Interface replacements in a nanobody against a DUF3225 domain-containing protein

The target was a DUF3225 domain-containing protein: MEEFDRASVEAEIRAEFEAYEAALGANDVERLTGFFWEDPRAARLSPGGGLYGHDQIAGFRKARDVSDIARELSEVRITAFSADFGTATCEYRRLGSGRRGAQSQVWMRRPEGWRIVSAHVSLDA

The starting nanobody, numbered sequentially rather than by an antibody scheme, was: QLQLVESGGGLVQAGGSMRLSCAASRNVLSHMVGWHRQAPGKQRELVAKIIVEFTSYADSVKGRFTISRDNTKNTVYLQMNSLKVEDTAVYYCAAWDLDEMDEYWGQGTQVTVSS

Predicted structure:
Amino acid sequence: MEEFDRASVEAEIRAEFEAYEAALGANDVERLTGFFWEDPRAARLSPGGGLYGHDQIAGFRKARDVSDIARELSEVRITAFSADFGTATCEYRRLGSGRRGAQSQVWMRRPEGWRIVSAHVSLDA
Amino acid sequence: QLQLVESGGGLVQAGGSMRLSCAASRNVLSHMVGWHRQAPGKQRELVAKIIVEFTSYADSVKGRFTISRDNTKNTVYLQMNSLKVEDTAVYYCAAWDLDEMDEYWGQGTQVTVSS
Repeated sequence: MEEFDRASVEAEIRAEFEAYEAALGANDVERLTGFFWEDPRAARLSPGGGLYGHDQIAGFRKARDVSDIARELSEVRITAFSADFGTATCEYRRLGSGRRGAQSQVWMRRPEGWRIVSAHVSLDA
Repeated sequence: QLQLVESGGGLVQAGGSMRLSCAASRNVLSHMVGWHRQAPGKQRELVAKIIVEFTSYADSVKGRFTISRDNTKNTVYLQMNSLKVEDTAVYYCAAWDLDEMDEYWGQGTQVTVSS
């Protein structure tokens, strides 16, 4: 296992996670899409199925119904596994409907910056 | 809430073509929309699905079936070519939001392929 500055890497991922959440709240489609790894191997999974590849994720963001997208986060946890790899996980509640969910994101340091390479989101019925 | 109505089924000879329609009561652009089928005594199976402009097919229909949409009519189509007797089934349209667990189903339309 290589040594790395865990606290520093976690702070970087937390900053990216917070920027992602701000873009989500503003429905900034271009910024939201830009956080995802621009590669066919990127994935975003959800209860209704998955989006496989940056292009599918971008298309979904443009079409998404955002009438109940605002949310309150809890249990935010940032975990670094290496200098270039970590996760951001949280639980959330949609403010409009009160529905609860959870989210995990796998972040990887790329030459172009930190990118989400895999994400999974849940939302209770 | 969201209602789906299938149409276009019927009797067709093997090798023929048929187009099914799934009319939605409102916009389904952000939904995954799929065609499923259930032959007598068989489990219901997904044959094609579409989200925005991205499509996916079961191996058994790839190259023969095409799913498409007309967003001005809130309608999703299944074009079925080179039909085989084993394509005989009730075809169901379904829609579900990727983030939500809610599923919506049509009542089904019968497709019968005769030899």

Every structure and outcome here came from computational prediction, and none from an assay.

1. The first candidate carried S30L+F54N, and its complex with the target was predicted to be less tight than that of the starting nanobody. In the binder, Ser30 of CDR1 had grazed target Phe60, Ala63, Arg64 and Asp65, while Phe54 of CDR2 had rested against target Asp55 and Gln56 on a helix. The candidate could not be placed reliably, so its new contacts were unknown. Either losing the aromatic ring or adding bulk at position 30 may have hurt. The starting sequence remained the working design.

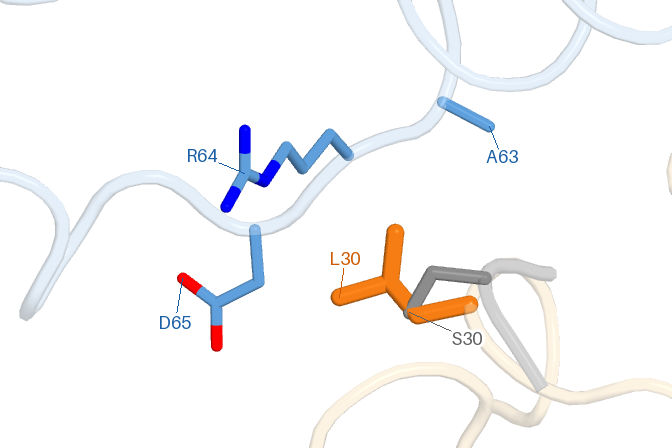
S30L is shown near target Ala63, Arg64 and Asp65, with the old side chain gray, the new one orange and target residues blue. Dashes in these pictures mark polar contacts in a single prediction; only those that persist from model to model count as bonds in the text.

2. W96S+D99Y, both in CDR3, rendered the binder far less potent at binding the target in the prediction. Binder Trp96 had lain against target Gly48 and hydrogen-bonded to its backbone, and binder Asp99 had formed salt bridges with target Arg44 and Arg64. No dependable pose emerged. The pair removed a large ring and a complementary charge together, either of which could have mattered, and it was dropped.

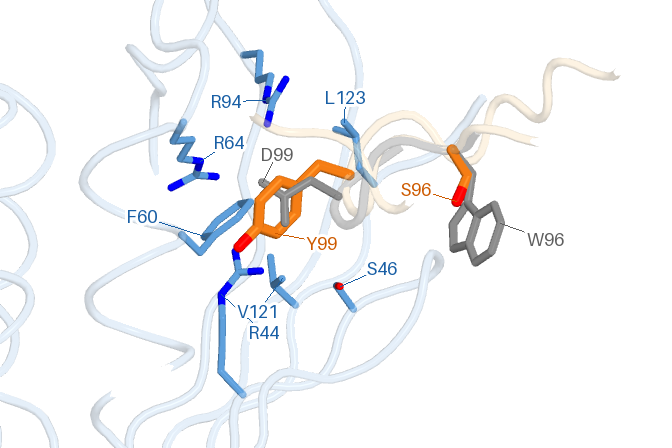
W96S+D99Y is laid onto the earlier design's pose, near target Arg44, Ser46, Arg64 and Arg94.

3. The E100K+D102E candidate, also altered in CDR3, probably bound more strongly, according to the prediction. Binder Glu100 had paired with target Arg94 and Arg99; Lys100 instead formed a salt bridge with target Asp65 and hydrogen-bonded through its backbone to target Arg99. Binder Glu102 just reached that same arginine, where Asp102 had lacked a steady partner. Nearby, the backbone of binder Leu98 traded hydrogen bonds with target Ser46 and Gly48 for a bond to Arg44, and binder Trp96 lost its bond to target Gly48. The gain may therefore have reflected a resettling of the loop. This candidate became the working design.

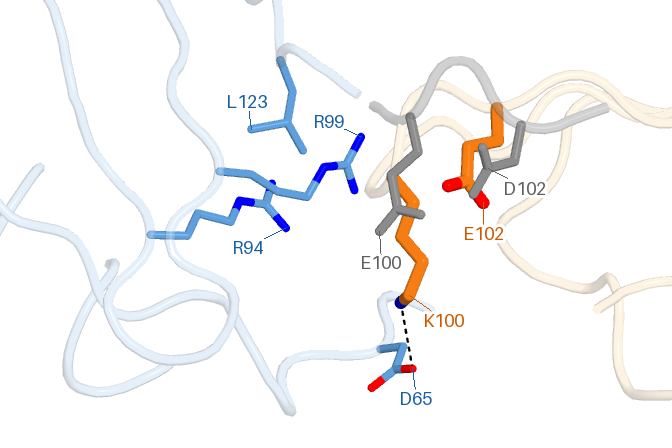
E100K+D102E is shown with target Asp65, Arg94, Arg99 and Leu123.

4. Should S30K+L98K be made, the prediction ran, recognition of the target would deteriorate sharply. Binder Ser30 had sat against target Phe60 and Ala63, and binder Leu98 in CDR3 against target Leu51 and Phe60. The lysines could not be located with confidence. Plausibly, charged side chains suited this hydrophobic patch poorly, especially with target arginines nearby. Neither replacement was kept.

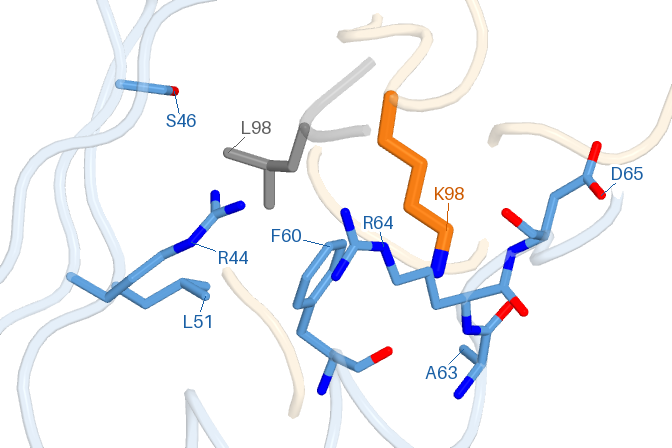
L98K is laid onto the earlier design's pose, among target Arg44, Leu51, Phe60 and Arg64.

5. When W96F+D99K was put into the binder, predicted affinity for the target fell steeply. Binder Trp96 had hydrogen-bonded to target Ser46 and covered Pro47 and Gly48, while binder Asp99 by now bridged target Arg64 and Arg94. The new pose was uncertain, leaving only chemical inference: phenylalanine offered no side-chain hydrogen bond, and lysine brought positive charge to a site flanked by arginines. The working design stood.

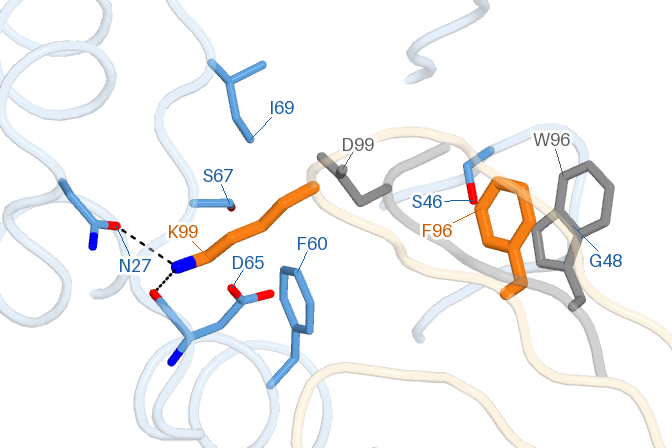
W96F+D99K is shown with target Ser46, Gly48, Phe60 and Asp65.

6. The modelled complex between the target and the L29I+W96Y candidate was tighter than that of the working design. In CDR1, Ile29 settled against target Ala63, which Leu29 had only brushed. In CDR3, Tyr96 kept the tryptophan's hydrogen bond to target Ser46 and its contact with Gly48, gave up Pro47, and added a hydrogen bond to the Gly48 backbone. A smaller ring bearing a hydroxyl seemed well matched to this exposed backbone, although the pair did not separate the two effects. Both replacements were carried forward.

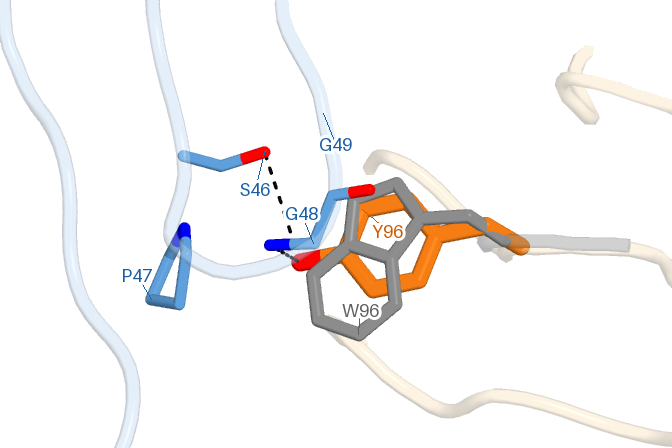
W96Y is shown beside target Ser46, Pro47, Gly48 and Gly49.

7. S30W+D99W made the binder less potent in its predicted binding. Binder Trp30 spread over target Phe60, Ala63, Arg64 and Asp65, where serine had met Ala63. Binder Trp99 reached target Leu24, Val66 and Ile69 and bonded to the Ser67 backbone, but forfeited the aspartate's salt bridges to Arg64 and Arg94. Binder Tyr96, Leu98 and Lys100 also lost polar links. The extra surface apparently failed to repay those losses, and the candidate was set aside.

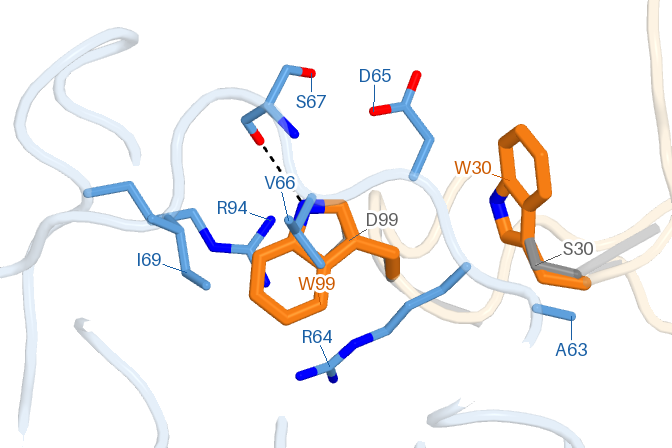
S30W+D99W is shown with target Ala63, Arg64, Val66, Ile69 and Arg94.

8. The M32H+V52N candidate was expected to bind much less strongly. In CDR1, His32 retained the methionine's contact with target Gly49 and added a hydrogen bond to the Gly50 backbone. In CDR2, Asn52 lay against target Gly59, as valine had. These contacts did not explain the drop, though burying polar groups in place of hydrophobic ones may have carried a cost. The working design was unchanged.

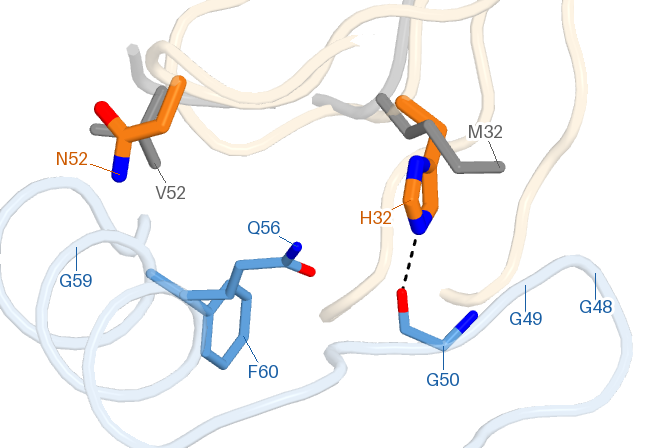
M32H+V52N is shown near target Gly49, Gly50 and Gly59.

9. With M32Y+Y96T made, recognition of the target was predicted to deteriorate greatly. Binder Tyr32 extended the methionine's contact from target Gly49 to Gly50 and bonded to the latter's backbone. Binder Thr96 still touched target Gly48 but lacked the tyrosine's hydrogen bonds to Ser46 and Gly48. Threonine's hydroxyl probably sat on too short a side chain, although the bulk at position 32 could also have been responsible. Both replacements were discarded.

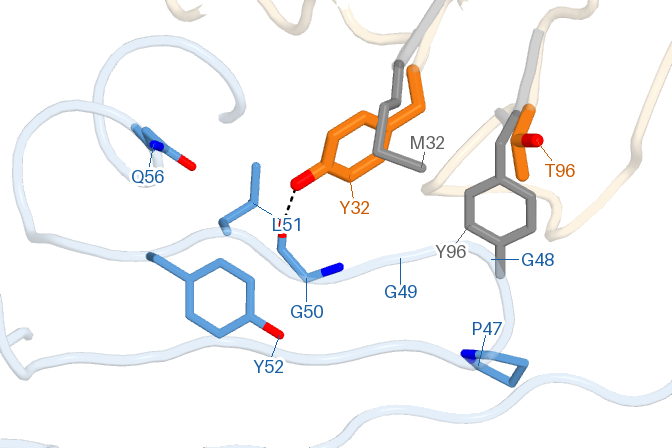
M32Y+Y96T is shown along target Pro47, Gly48, Gly49 and Gly50.

10. When L98M+E102D went into CDR3, computed affinity fell. Binder Met98 preserved the leucine's contacts with target Arg44, Leu51 and Phe60 and also reached Gly50. Binder Asp102 held the same salt bridge to target Arg99 as the glutamate had. No lost contact accounted for the result; the greater flexibility of methionine was one possible cost. The pair was not retained.

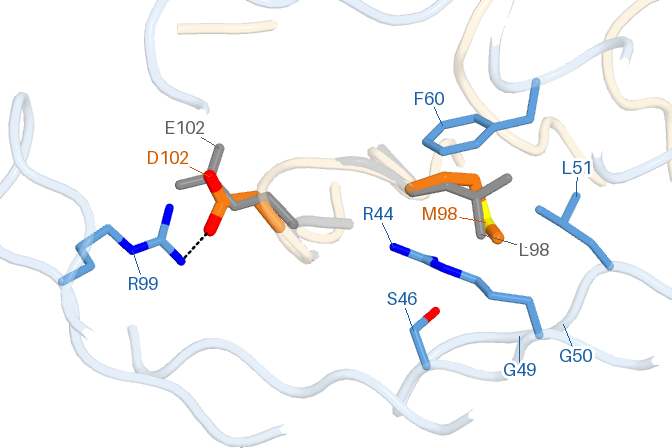
L98M+E102D is shown with target Gly50, Leu51, Phe60 and Arg99.

11. The complex between the target and the E102Q candidate was predicted to be about as tight as that of the working design. Binder Glu102 had formed a salt bridge with target Arg99, whereas the neutral glutamine only skimmed it. Because this replacement came alone, it suggested that the bridge contributed little, as is common for ion pairs exposed to water. Glu102 stayed.

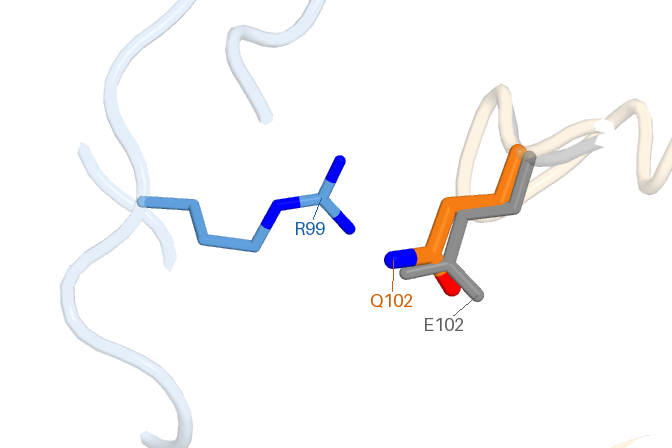
E102Q is shown beside target Arg99.

12. M32I, in CDR1, rendered the binder more potent at binding the target, as modelled. Ile32 rested on target Gly49 just as methionine had, and binder Tyr96 now reached Gly49 too. With no side chain, glycine lets a partner approach its backbone closely, and the compact, less flexible isoleucine may have fitted there more snugly while helping to seat the tyrosine. M32I joined the working design.

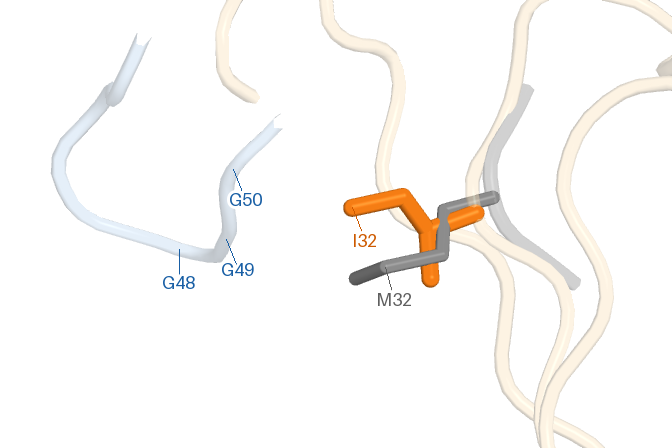
M32I is shown against target Gly48, Gly49 and Gly50.

13. The V28T+I29L candidate probably bound about as strongly as the working design, by the computed comparison. Neither valine nor threonine at CDR1 position 28 engaged the target steadily, and returning to Leu29 loosened the binder's contact with target Ala63. This tolerance hinted that W96Y had mattered more than L29I in candidate 6, although neither was tested alone. The working design kept Val28 and Ile29.

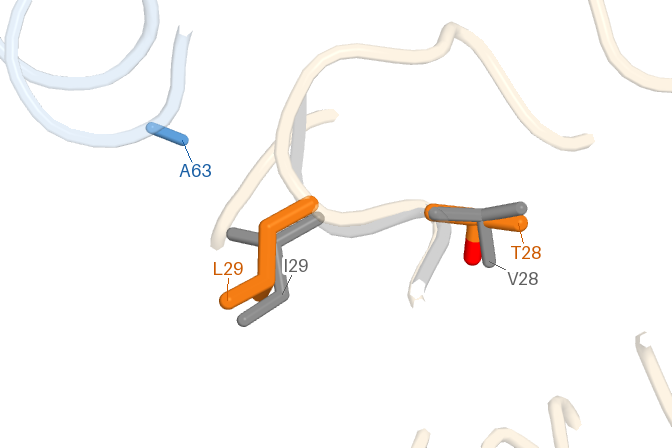
V28T+I29L is shown near target Ala63.

14. Were S30G+I51V made, recognition of the target was expected to deteriorate. Binder Ser30 had leaned on target Phe60 and Ala63, and binder Ile51 in CDR2 on target Leu51. Glycine and valine made only glancing contact with those residues, and binder Tyr96 slipped away from target Gly49. Shortening the side chains seemed to leave this part of the interface underfilled, so far as the pair could show. Neither was adopted.

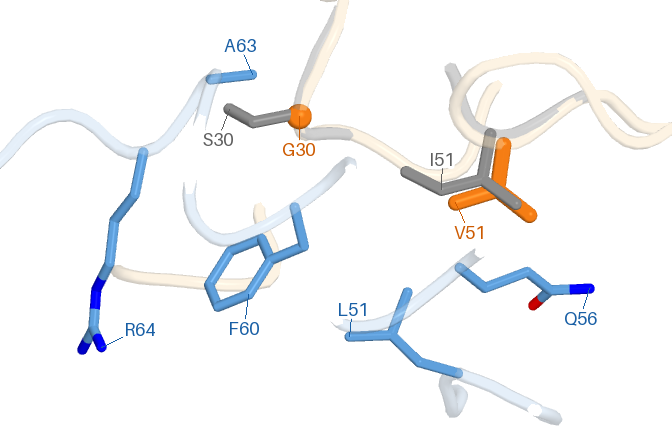
S30G+I51V is shown with target Leu51, Gln56, Phe60 and Ala63.

15. Putting D99N+K100E into CDR3 lowered predicted affinity. Binder Asn99 still engaged target Arg64 and Arg94, but through hydrogen bonds in place of salt bridges, and it also bonded to the Asp65 backbone. Binder Glu100 exchanged the lysine's bridge to target Asp65 for bridges to Arg94 and Arg99, while approaching the like charge of target Asp68. Where an acid sat on the loop thus appeared to matter more than simply offering one to the arginines. Asp99 and Lys100 remained in the binder.

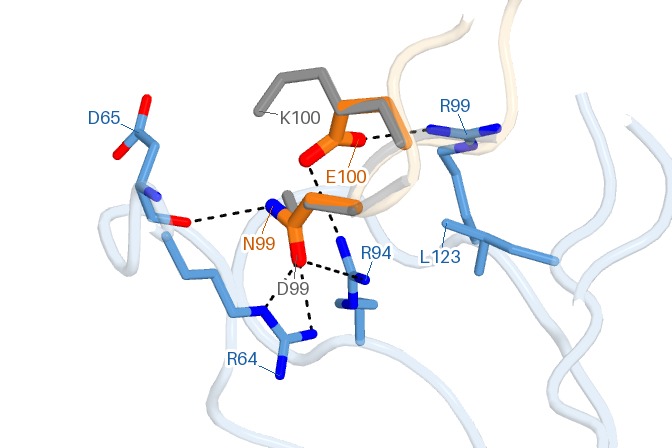
D99N+K100E is shown among target Arg64, Asp65, Arg94 and Arg99.

16. The complex with the I51W+L98V candidate was computed to be far less tight than that of the working design. Binder Trp51 kept the isoleucine's contact with target Leu51 and extended to Gln56 and Phe60. Binder Val98 retained target Phe60 but lost Leu51 and the hydrogen bond to Arg44. Binder Ile29 and Ser30 also lost contacts with the target helix. Valine may have been too short, or tryptophan may have wedged its neighbours away. The pair was dropped.

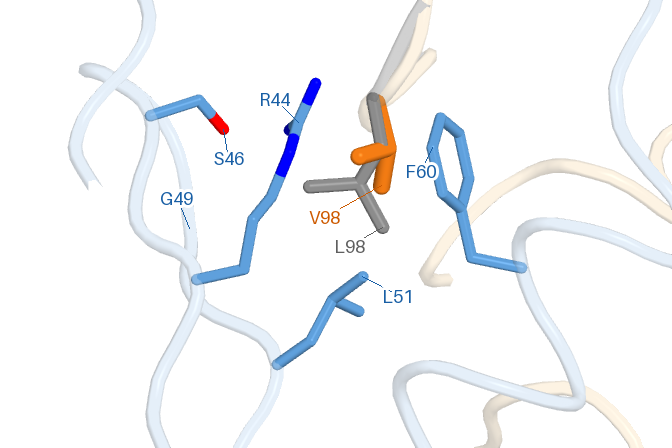
L98V is shown with target Arg44, Leu51 and Phe60.

17. M101K left the binder far less potent at binding the target in the prediction. Met101 in CDR3 had nestled against target Ser46, Val121, Ser122 and Leu123, all on strands. Lysine retained much of that contact but brought its positive charge close to target Arg44 and Arg94. Hydrogen bonds from binder Tyr96 to target Ser46 and from binder Leu98 to target Arg44 disappeared as well. Since the side chains were similar in length, charge repulsion was the likely cause. Met101 was retained.

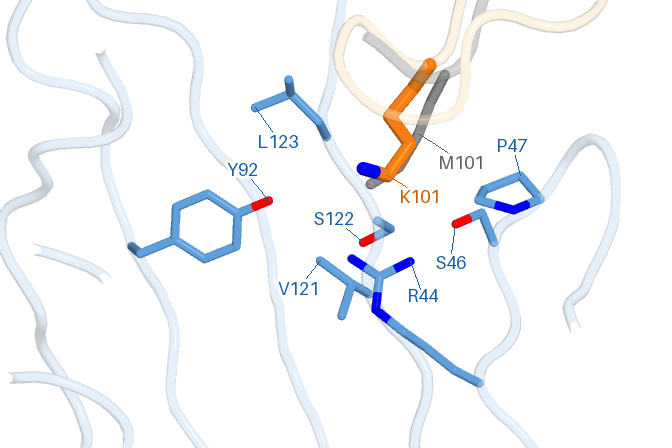
M101K is shown near target Arg44, Ser46, Val121 and Leu123.

18. The Y96F+K100D candidate was predicted to bind much less strongly. Binder Phe96 still lay on target Ser46 and Gly48 but, lacking the hydroxyl, hydrogen-bonded to neither and no longer reached Gly49. Binder Asp100 kept its backbone bond to target Arg99 but lost the lysine's salt bridge to Asp65. Binder Ile29 and Leu98 shed contacts too. Each replacement removed a polar interaction, so neither could be blamed alone, and neither was kept.

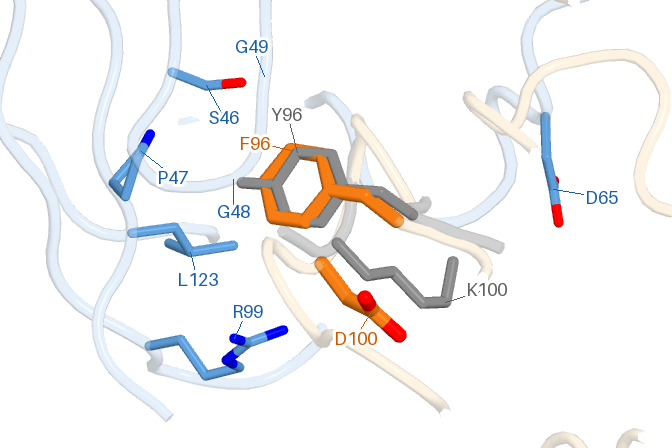
Y96F+K100D is shown with target Ser46, Gly48, Asp65 and Arg99.

19. Should I32N be made, the modelling indicated, recognition of the target would deteriorate. Binder Ile32 had sat against target Gly49, whereas Asn32 merely brushed Gly50, and binder Tyr96 lost its hydrogen bond to target Ser46. This single replacement supported the inference that position 32 served best as a compact hydrophobic support for the tyrosine. Ile32 stayed.

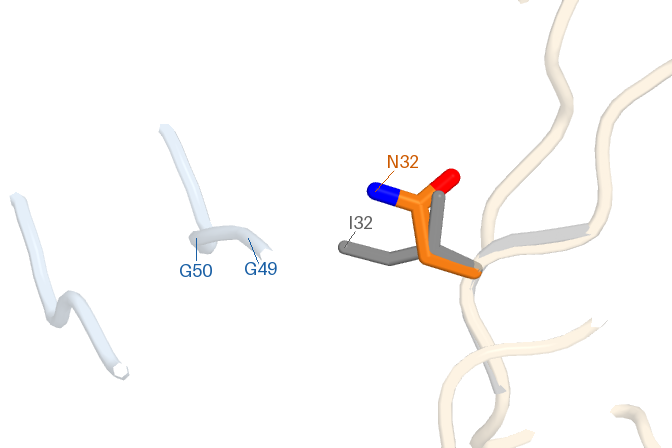
I32N is shown beside target Gly49 and Gly50.

The best design overall was candidate 12, which carried L29I+M32I+W96Y+E100K+D102E. Its interface was modelled with confidence, and its predicted binding ranked far above that of the start.

Its sequence was: QLQLVESGGGLVQAGGSMRLSCAASRNVISHIVGWHRQAPGKQRELVAKIIVEFTSYADSVKGRFTISRDNTKNTVYLQMNSLKVEDTAVYYCAAYDLDKMEEYWGQGTQVTVSS

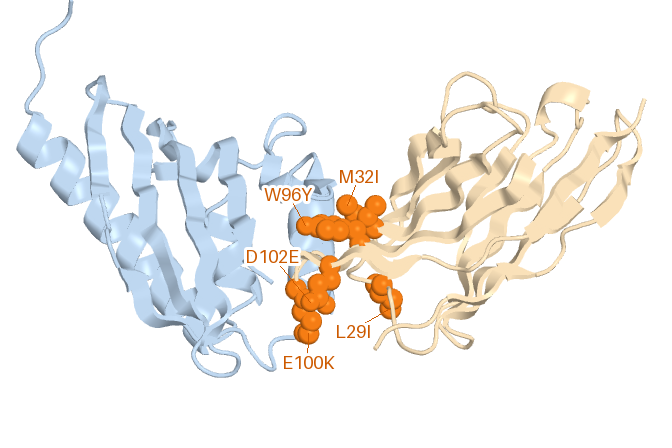
The whole final complex is shown with the target pale blue, the binder pale orange and the side chains that differ from the start as orange spheres.

Taken together, the predictions favored an interface carried mainly by CDR3. They preferred tyrosine at binder position 96, hydrogen-bonding to target Ser46 and the Gly48 backbone, and leucine at 98 against target Leu51 and Phe60. They favored an acid at 99 for target Arg64 and Arg94, lysine at 100 for target Asp65, and uncharged, hydrophobic methionine at 101 against target Val121 and Leu123. Among these, only position 101 was tested alone, so the other preferences were inferred from paired replacements.

Around that core, the predictions favored a compact hydrophobic isoleucine at binder position 32 against target Gly49. Binder Ser30, Ile51, Val52 and Phe54 covered target Leu51 and the helix from Asp55 to Ala63, and every pair that altered one of them fared worse. Binder positions 28, 29 and 102 tolerated some conservative change.

The changes to avoid, on these predictions, were positive charge at binder positions 98, 99 or 101, loss of the acid at 99, a polar side chain at 32, and removal of the hydrogen-bonding ring at 96. Shorter side chains facing target Leu51 and Phe60 were also disfavored, as were bulky rings that touched more of the target while disrupting the polar contacts of CDR3.